Designing a minibinder against ribonuclease VapC

Our target is the bacterial ribonuclease VapC: MANTAIHLDTCFLIRALVPGTEQDRRLRQWLREGQPLCMTSIAWTEFLCGPLKPEELVLAEQIVTVRIDYSEQDARRAAEFFNATGRRRGTLADCMIAASARERGAALVTMNVQDFQCFESFGLKLA

Our starting binder, and first reference, is: RQEAINAIKAMAKIYNIGHAGLFAETVKQVLKRNKVGYEYLDELDKAPPEELKSLMEEIVAALEQ

Backbone model:
């Protein structure tokens, strides 16, 4: 699916910046293919909150070329996801990340597939 | 053009040889998306990790001309 945008979650990006991991290999392949790599502002915020080495920040800024603003439409979708999946405390950020990917027809790449599987019946694509 | 210069300078400054592969791929992406420096793509693929910092600096110097 050469034209499907890819949204990364925070944990995937952190792991991809560790040399030799599967996530590192997947990331490098997407770069070779010229695949645009995107993150929501929510996931990017979580990434910036981590203890980052200077090279990790510089690389991430050049790798994630599309950093997506959170819109009113994203907010409405996220609320729909939250309300439809049990209004569980602590899941709001996942709902926001899933909603952003869903609204744009993108595939979400995550290390926590279990946390996002509930959104597939609402149209989220997982890669 | 200036975006590519700025990005590659930043990467050269904080180059970590343990991440050589990721740096090389990222520099190639920067060159491609800015439509400059295509002659360096093959060199970036071939550069040993210990030469990659120098190569990035060479690319910056060439782009600044």

Every structure here is a computer model, and every verdict on binding is a prediction drawn from the modelled interface, not a measurement.

Mutant 1. We begin with p.Asn16Ser + p.Gly21Ala. The binder's loop residue Asn16 hydrogen-bonds to target Glu55, and Gly21, in its second helix, grazes target Arg28. If we introduce these swaps, the prediction is tighter binding. Ser16 stays against Glu55 without the hydrogen bond, and Ala21 now rests on Arg28, though binder Gln29 leaves target Leu31. Alanine may add contact and steady the helix, but we cannot separate the two swaps. This becomes our reference.

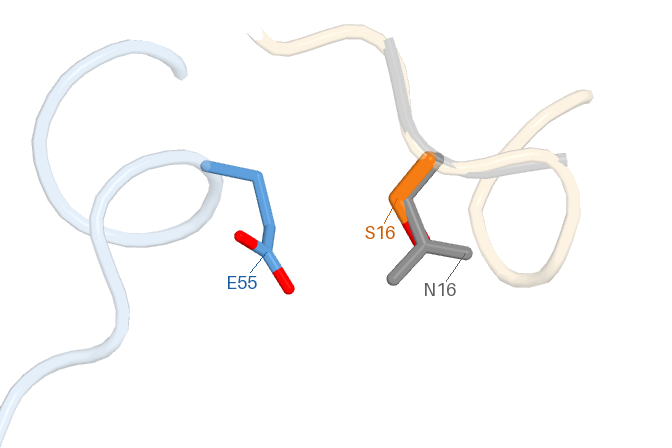
The p.Asn16Ser swap beside target Glu55, with the old side chain gray, the new one orange and target residues blue. Each close-up shows one of several predicted models, with close polar atoms joined by dashes; the text counts only contacts that most of the models share.

Mutant 2. Next is p.Phe23Tyr + p.Glu25Arg, both in the second helix. Phe23 lies against target Glu55 and Leu59, and Glu25 against target Leu31 and Arg32. Given these swaps, the mutant is expected to bind far more weakly than the reference. No reliable binding pose emerges. Arginine would bring positive charge toward the target's arginines, and tyrosine a hydroxyl toward a leucine, so either could be costly.

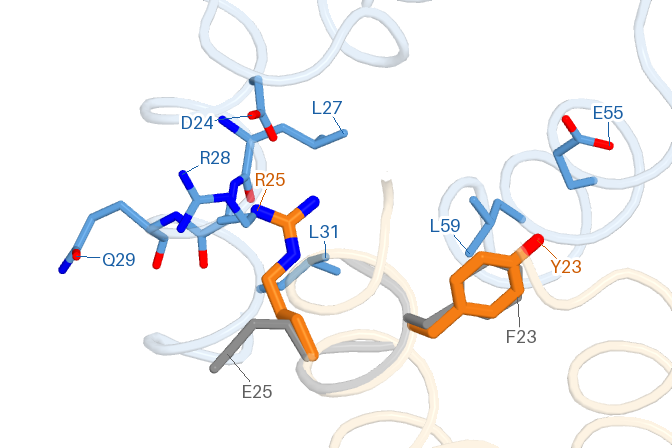
The p.Phe23Tyr + p.Glu25Arg swaps, overlaid on the reference pose, near target Arg28, Leu31, Glu55 and Leu59.

Mutant 3. Now consider p.Leu22Gln + p.Phe23Ser. Leu22, also in the second helix, sits among target Arg28, Leu59 and Ile63, and its neighbour Phe23 shares Leu59. When we assess this mutant, its predicted binding is much weaker than the reference's. The model cannot place it with confidence. Two polar side chains probably make a poor cover for this greasy patch.

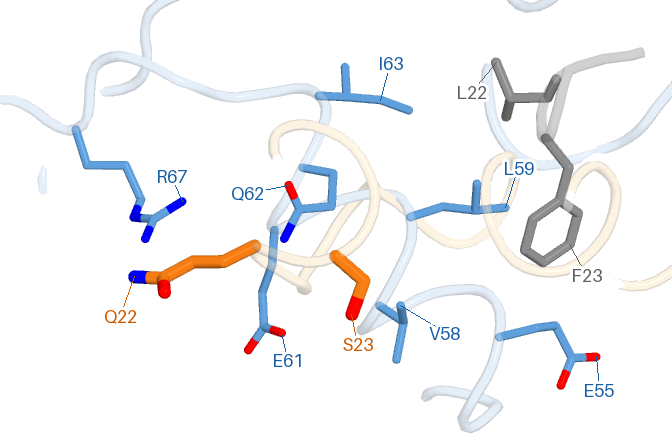
The p.Leu22Gln + p.Phe23Ser swaps, overlaid on the reference pose, near target Glu55, Leu59 and Ile63.

Mutant 4. Here we take p.Phe23Tyr + p.Val30Phe. Phe23 meets target Glu55 and Leu59, while Val30, farther along the helix, meets target Gln62. Predicted binding after these swaps deteriorates sharply. Tyr23 keeps only Leu59, and Phe30 still touches Gln62. Binder Ile14 gains target Pro54, but binder Ala7 leaves Gln62, Thr26 leaves Leu59, and Arg33 loses its hydrogen bond to the Gln62 backbone. The added bulk may be unseating the helices.

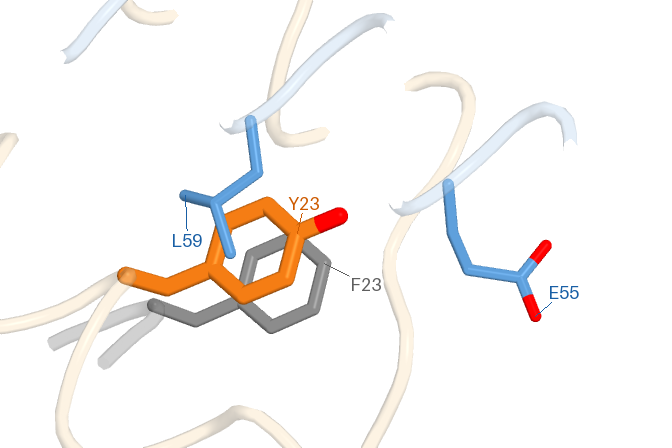
The p.Phe23Tyr swap beside target Glu55 and Leu59.

Mutant 5. We turn to p.Leu22Met + p.Phe23Tyr, the two residues that meet over target Leu59. If we make these swaps, what we see in the model is far looser binding. Met22 retains all of leucine's partners, but Tyr23 again lets go of target Glu55. The binder's Met11, His19 and Ala21 also lose their packing against target Gln62, Pro19 and Arg28, respectively. Even modest changes of shape here seem to spread across the interface.

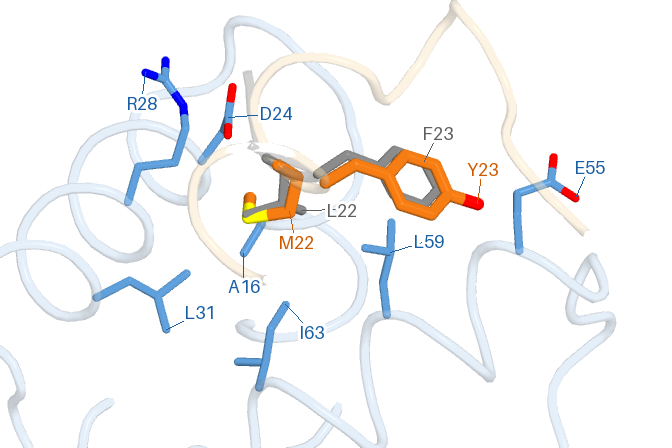
The p.Leu22Met + p.Phe23Tyr swaps among target Arg28, Glu55, Leu59 and Ile63.

Mutant 6. The swaps are p.Glu25Asp + p.Gln29Phe. Glu25 touches target Leu31 and Arg32, while Gln29, a helical turn later, only brushes target Leu31 and Gly34. Given this pair, we expect the mutant to surpass the reference in binding. Asp25 forms salt bridges with target Arg28 and Arg32, and Phe29 covers target Leu31, Gly34 and Thr65. Binder Lys32 gains a hydrogen bond to the backbone of target Arg32, while binder Thr26 leaves target Gln62. Charge pairing and nonpolar burial plausibly both help, and we carry both swaps forward.

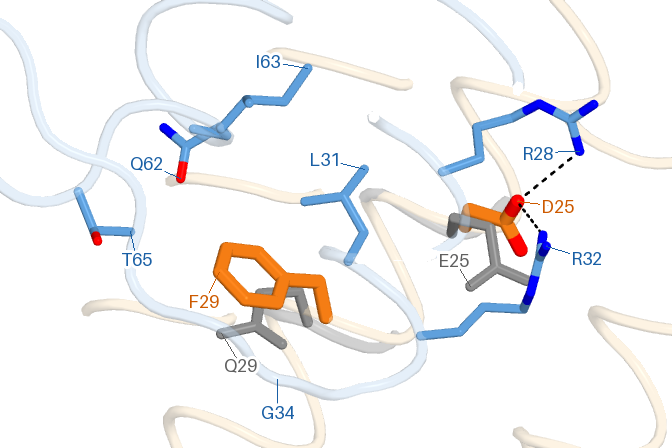
The p.Glu25Asp + p.Gln29Phe swaps with target Arg28, Leu31, Arg32, Gly34 and Thr65.

Mutant 7. Take p.Asp25Glu + p.Phe29Leu, replacing the acid that bridges two target arginines and the ring over target Leu31. This mutant's binding is computed to be weaker than that of the reference. Glu25 keeps a salt bridge only to target Arg32, and Leu29 hardly reaches the surface. Binder Thr26 regains target Gln62, but Ala7 leaves it, and binder Lys32 loses its hydrogen bond. The short acid and broad ring appear to fit better as a pair.

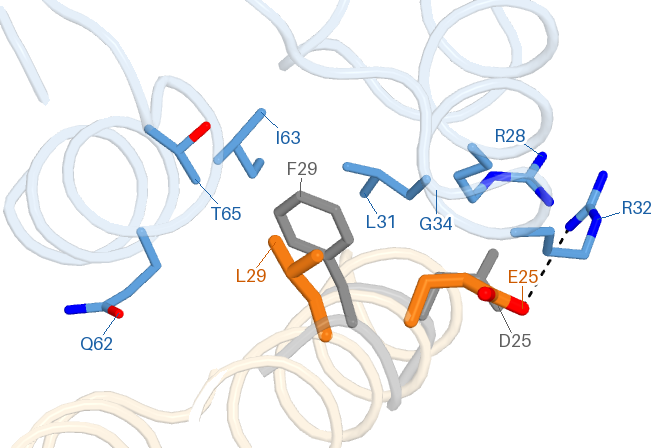
The p.Asp25Glu + p.Phe29Leu swaps near target Arg28, Leu31, Arg32 and Thr65.

Mutant 8. Next comes p.Ala10Leu + p.Thr26Ser. Ala10, in the first helix, skims target Val58, and Thr26, in the second, rests on target Leu59. After these swaps, modelled binding declines. Leu10 does reach Val58, and binder Ile14 gains target Pro54, but Ser26 makes only glancing contacts and binder Ala7 leaves target Gln62. Losing threonine's methyl group in the centre may outweigh the gains at the edge.

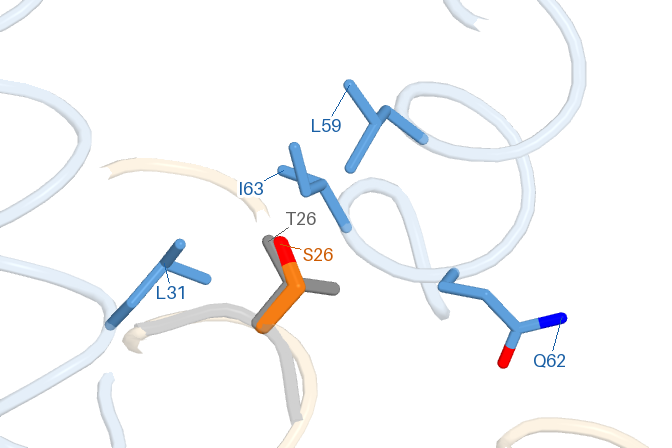
The p.Thr26Ser swap near target Leu31, Leu59, Gln62 and Ile63.

Mutant 9. Now we have p.Ile14Glu + p.Leu22Ser. Ile14, in the first helix, contacts target Glu55 and Val58, and Leu22 contacts target Arg28, Leu59 and Ile63. If we introduce these, we see much looser predicted binding. The model settles on no dependable pose. Glu14 would face another acid, and serine is probably too small and polar to fill leucine's place.

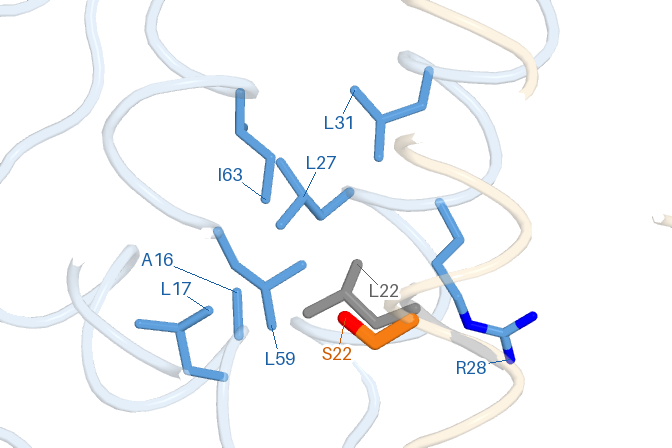
The p.Leu22Ser swap, overlaid on the reference pose, near target Arg28, Leu59 and Ile63.

Mutant 10. With p.Leu22Thr + p.Phe23Met, we return to the pair over target Leu59. Given these swaps, the mutant is expected to fall far short of the reference. The binder shifts, and neither new residue holds a consistent contact. Binder Ala21 leaves target Arg28, and Arg33 loses a hydrogen bond to target Gln62. A short branched residue and a flexible one apparently cannot reproduce the original shape.

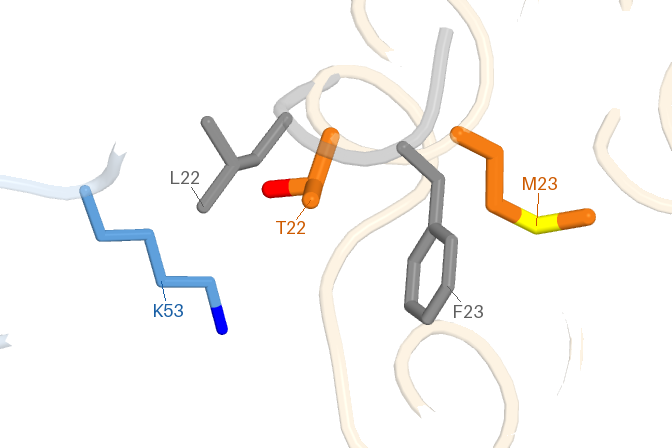
The p.Leu22Thr + p.Phe23Met swaps with target Lys53, the old binder overlaid on the new pose.

Mutant 11. Consider p.Ile14Val + p.Gly18Glu. Ile14 lies against target Glu55 and Val58, and Gly18, in the binder's loop, is only just in touch with target Pro19. For this mutant, predicted binding is stronger than the reference's. Val14 keeps both partners and adds target Pro54, while Glu18 stays at the fringe. The smaller side chain may nestle more closely, though the contacts do not reveal what glutamate contributes. This is our new reference.

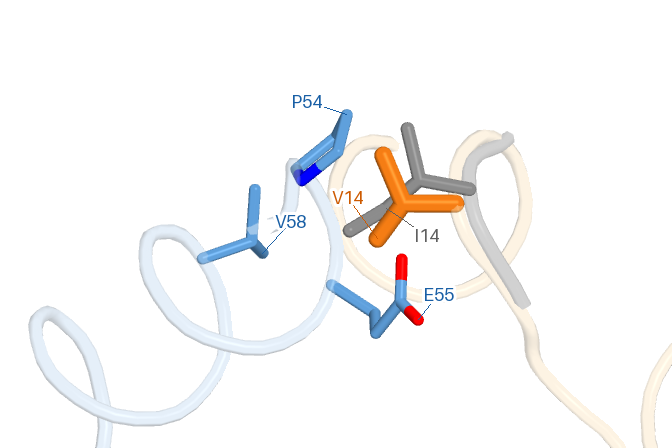
The p.Ile14Val swap against target Pro54, Glu55 and Val58.

Mutant 12. Here the swaps are p.Ala7Tyr + p.Arg33Leu. Ala7, in the first helix, touches target Gln62. Arg33, in the second, hydrogen-bonds to both the side chain and backbone of Gln62 and leans on target Thr65. Computed binding after these swaps falls steeply. We get no trustworthy pose. Leucine's side chain cannot make those bonds, and tyrosine may be too large for alanine's space.

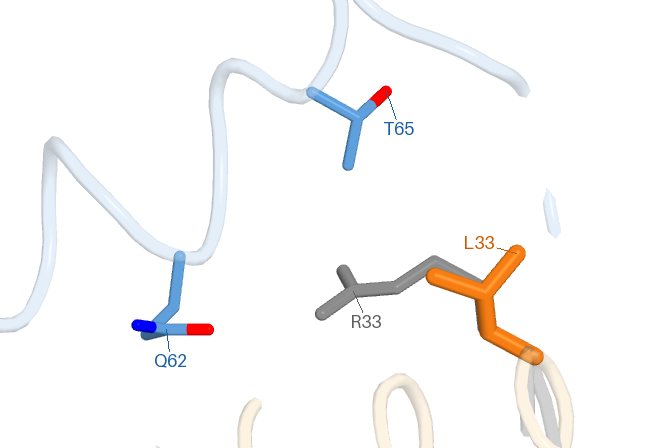
The p.Arg33Leu swap, overlaid on the reference pose, near target Gln62 and Thr65.

Mutant 13. We move to p.Phe23Leu + p.Val30Gly. Phe23 covers target Glu55 and Leu59, while Val30 now only grazes target Gln62. If we make these swaps, the model shows far looser binding. The binder's placement becomes uncertain. Leucine offers less surface than the ring, and glycine may destabilize the helix.

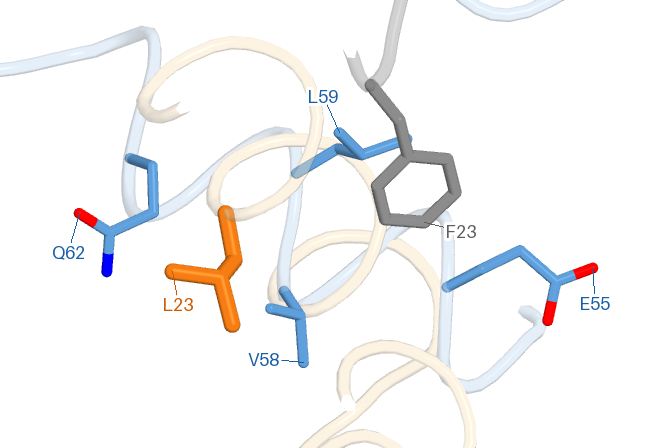
The p.Phe23Leu swap, overlaid on the reference pose, near target Glu55, Val58, Leu59 and Gln62.

Mutant 14. Next is p.Ser16Ala + p.Arg33Gln. Ser16 sits against target Glu55, and Arg33 engages target Gln62 and Thr65. Given these swaps, the mutant is expected to roughly equal the reference, which we keep. Ala16 still touches Glu55, but Gln33 has no lasting contact, and binder His19 loses its hydrogen bond to the backbone of target Leu17. Those bonds may matter less than they appear to, or alanine may compensate. This also raises suspicion about Tyr7 in mutant 12.

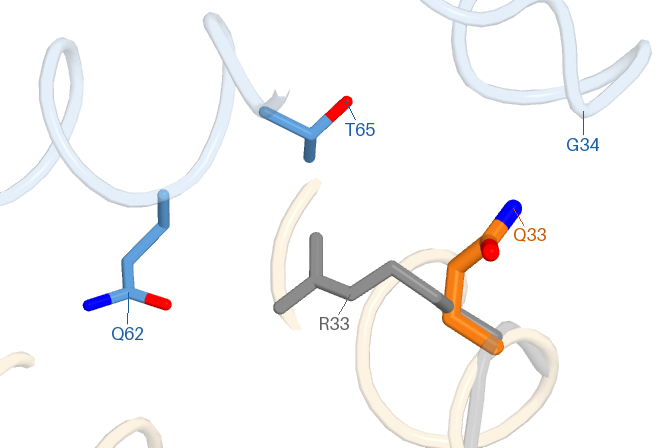
The p.Arg33Gln swap near target Gly34, Gln62 and Thr65.

Mutant 15. Now take p.Val14Ala + p.Phe23Tyr. Val14 spans target Pro54, Glu55 and Val58, and Phe23 meets target Glu55 and Leu59. Here the predicted binding is weaker than that of the reference. Ala14 keeps only Val58, which binder Met11 now also touches. Tyr23 holds both partners and hydrogen-bonds to the Glu55 backbone. This is a milder loss than with the earlier tyrosine mutants, perhaps because alanine makes room for the hydroxyl while giving up packing of its own.

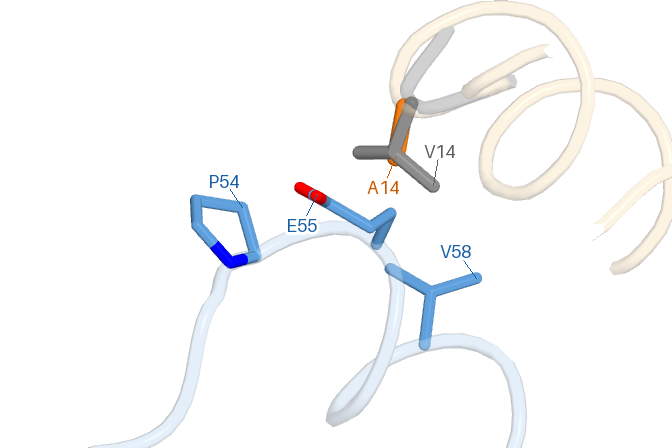
The p.Val14Ala swap beside target Pro54, Glu55 and Val58.

Mutant 16. The pair is p.Met11Val + p.His19Val. Met11 reaches from the first helix to target Gln62. His19, in the loop, hydrogen-bonds to the backbone of target Leu17 and touches target Pro19 and Leu59. With these swaps, predicted binding worsens. Val11 scarcely meets the target, and Val19 retains only Pro19, although binder Leu22 picks up Leu17. Both valines seem too short to stand in for the originals.

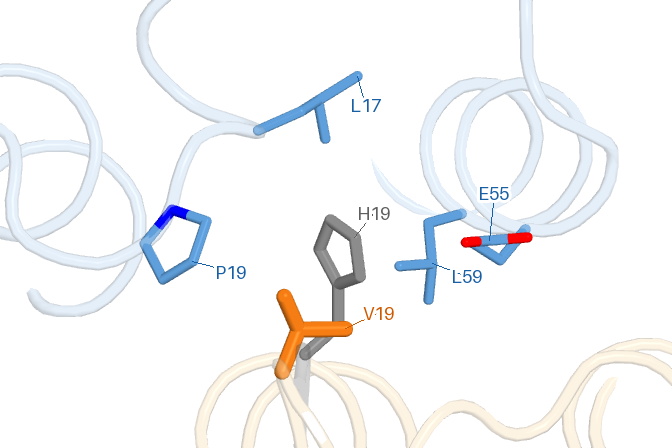
The p.His19Val swap near target Leu17, Pro19, Glu55 and Leu59.

Mutant 17. We come to p.Val14His + p.Glu18Asp. Val14 contacts target Pro54, Glu55 and Val58, and Glu18 brushes target Pro19. If we introduce these, modelled binding holds about steady, and the reference stays. His14 keeps Pro54 and Val58 but not Glu55, binder Phe23 gains Val58, and Asp18 remains peripheral. Position 14 seems able to accommodate a ring.

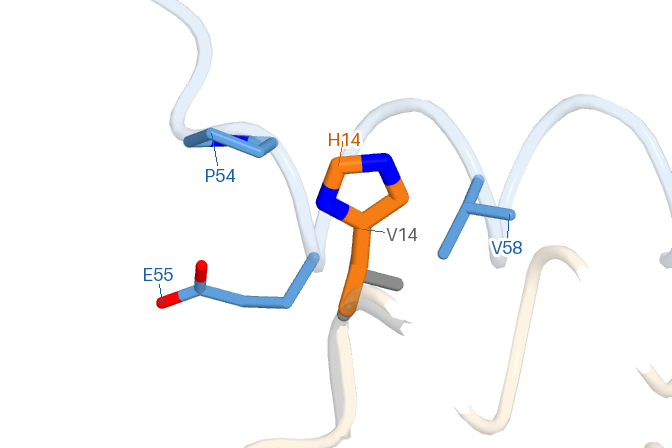
The p.Val14His swap beside target Pro54, Glu55 and Val58.

Mutant 18. Both swaps in p.Ser16Met + p.Glu18Asp lie in the loop, where Ser16 touches target Glu55 and Glu18 skims target Pro19. Given these, we expect binding well below the reference's. The new residues have the same partners as the old, so the contacts do not explain the drop. Since Asp18 was tolerated in mutant 17, bulky Met16 is the likelier cause.

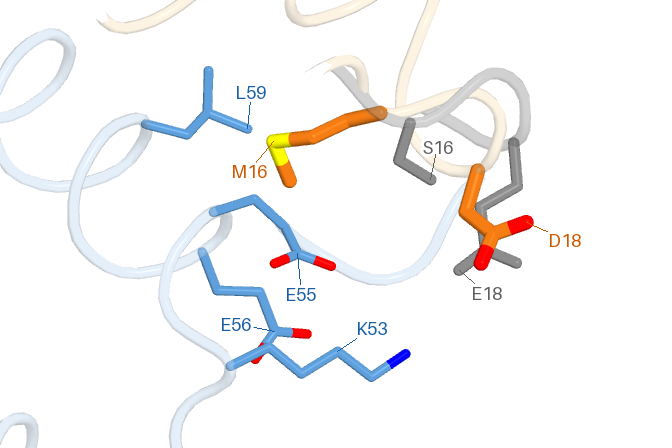
The p.Ser16Met + p.Glu18Asp swaps near target Lys53, Glu55, Glu56 and Leu59.

Mutant 19. Consider p.His19Leu + p.Leu22Arg. His19 contacts target Leu17, Pro19 and Leu59, and Leu22 contacts target Arg28, Leu59 and Ile63. This mutant's computed binding is far weaker than the reference's. Leu19 lies against target Glu55 and Leu59 without histidine's hydrogen bond, while Arg22 turns to Pro19 and forms a salt bridge with target Asp24. Binder Ala21 leaves Arg28, and binder Asp25 loses packing on target Arg32. The new salt bridge probably cannot repay the loss of nonpolar contact.

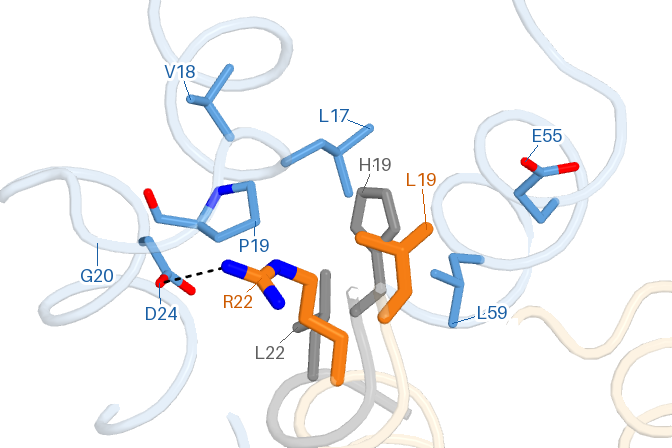
The p.His19Leu + p.Leu22Arg swaps near target Leu17, Pro19, Asp24, Glu55 and Leu59.

Our best design, then, is mutant 11, which carries p.Ile14Val + p.Asn16Ser + p.Gly18Glu + p.Gly21Ala + p.Glu25Asp + p.Gln29Phe. Its interface is modelled with confidence, and it is predicted to bind far better than the starting binder.

Its sequence is: RQEAINAIKAMAKVYSIEHAALFADTVKFVLKRNKVGYEYLDELDKAPPEELKSLMEEIVAALEQ

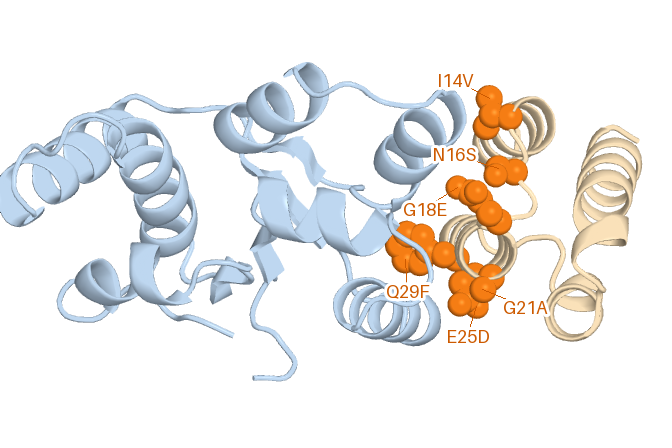
The final complex, with the target pale blue, the binder pale orange and side chains that differ from the start as orange spheres.

So what does VapC want? Bearing in mind that our swaps always come in pairs, the predictions favor a nonpolar centre, with binder Leu22 and Phe23 over target Leu59 and its neighbours, supported by Thr26. Every mutant that alters position 22 or 23 is predicted to bind less well. Alongside, they favor a short acid at binder position 25 between target Arg28 and Arg32, alanine at 21 against Arg28, and an aromatic ring at 29 over target Leu31, Gly34 and Thr65.

Across the site, they favor valine at binder position 14, with histidine tolerated, against target Pro54 and Val58. They also favor a small residue at 16, and keeping His19 and Met11 for their reach. Binder positions 18 and 33 look more forgiving. The predictions argue against polar or charged replacements for the central pair, positive charge facing the target's arginines, an acid facing target Glu55, and extra bulk at binder positions 7, 16 and 30.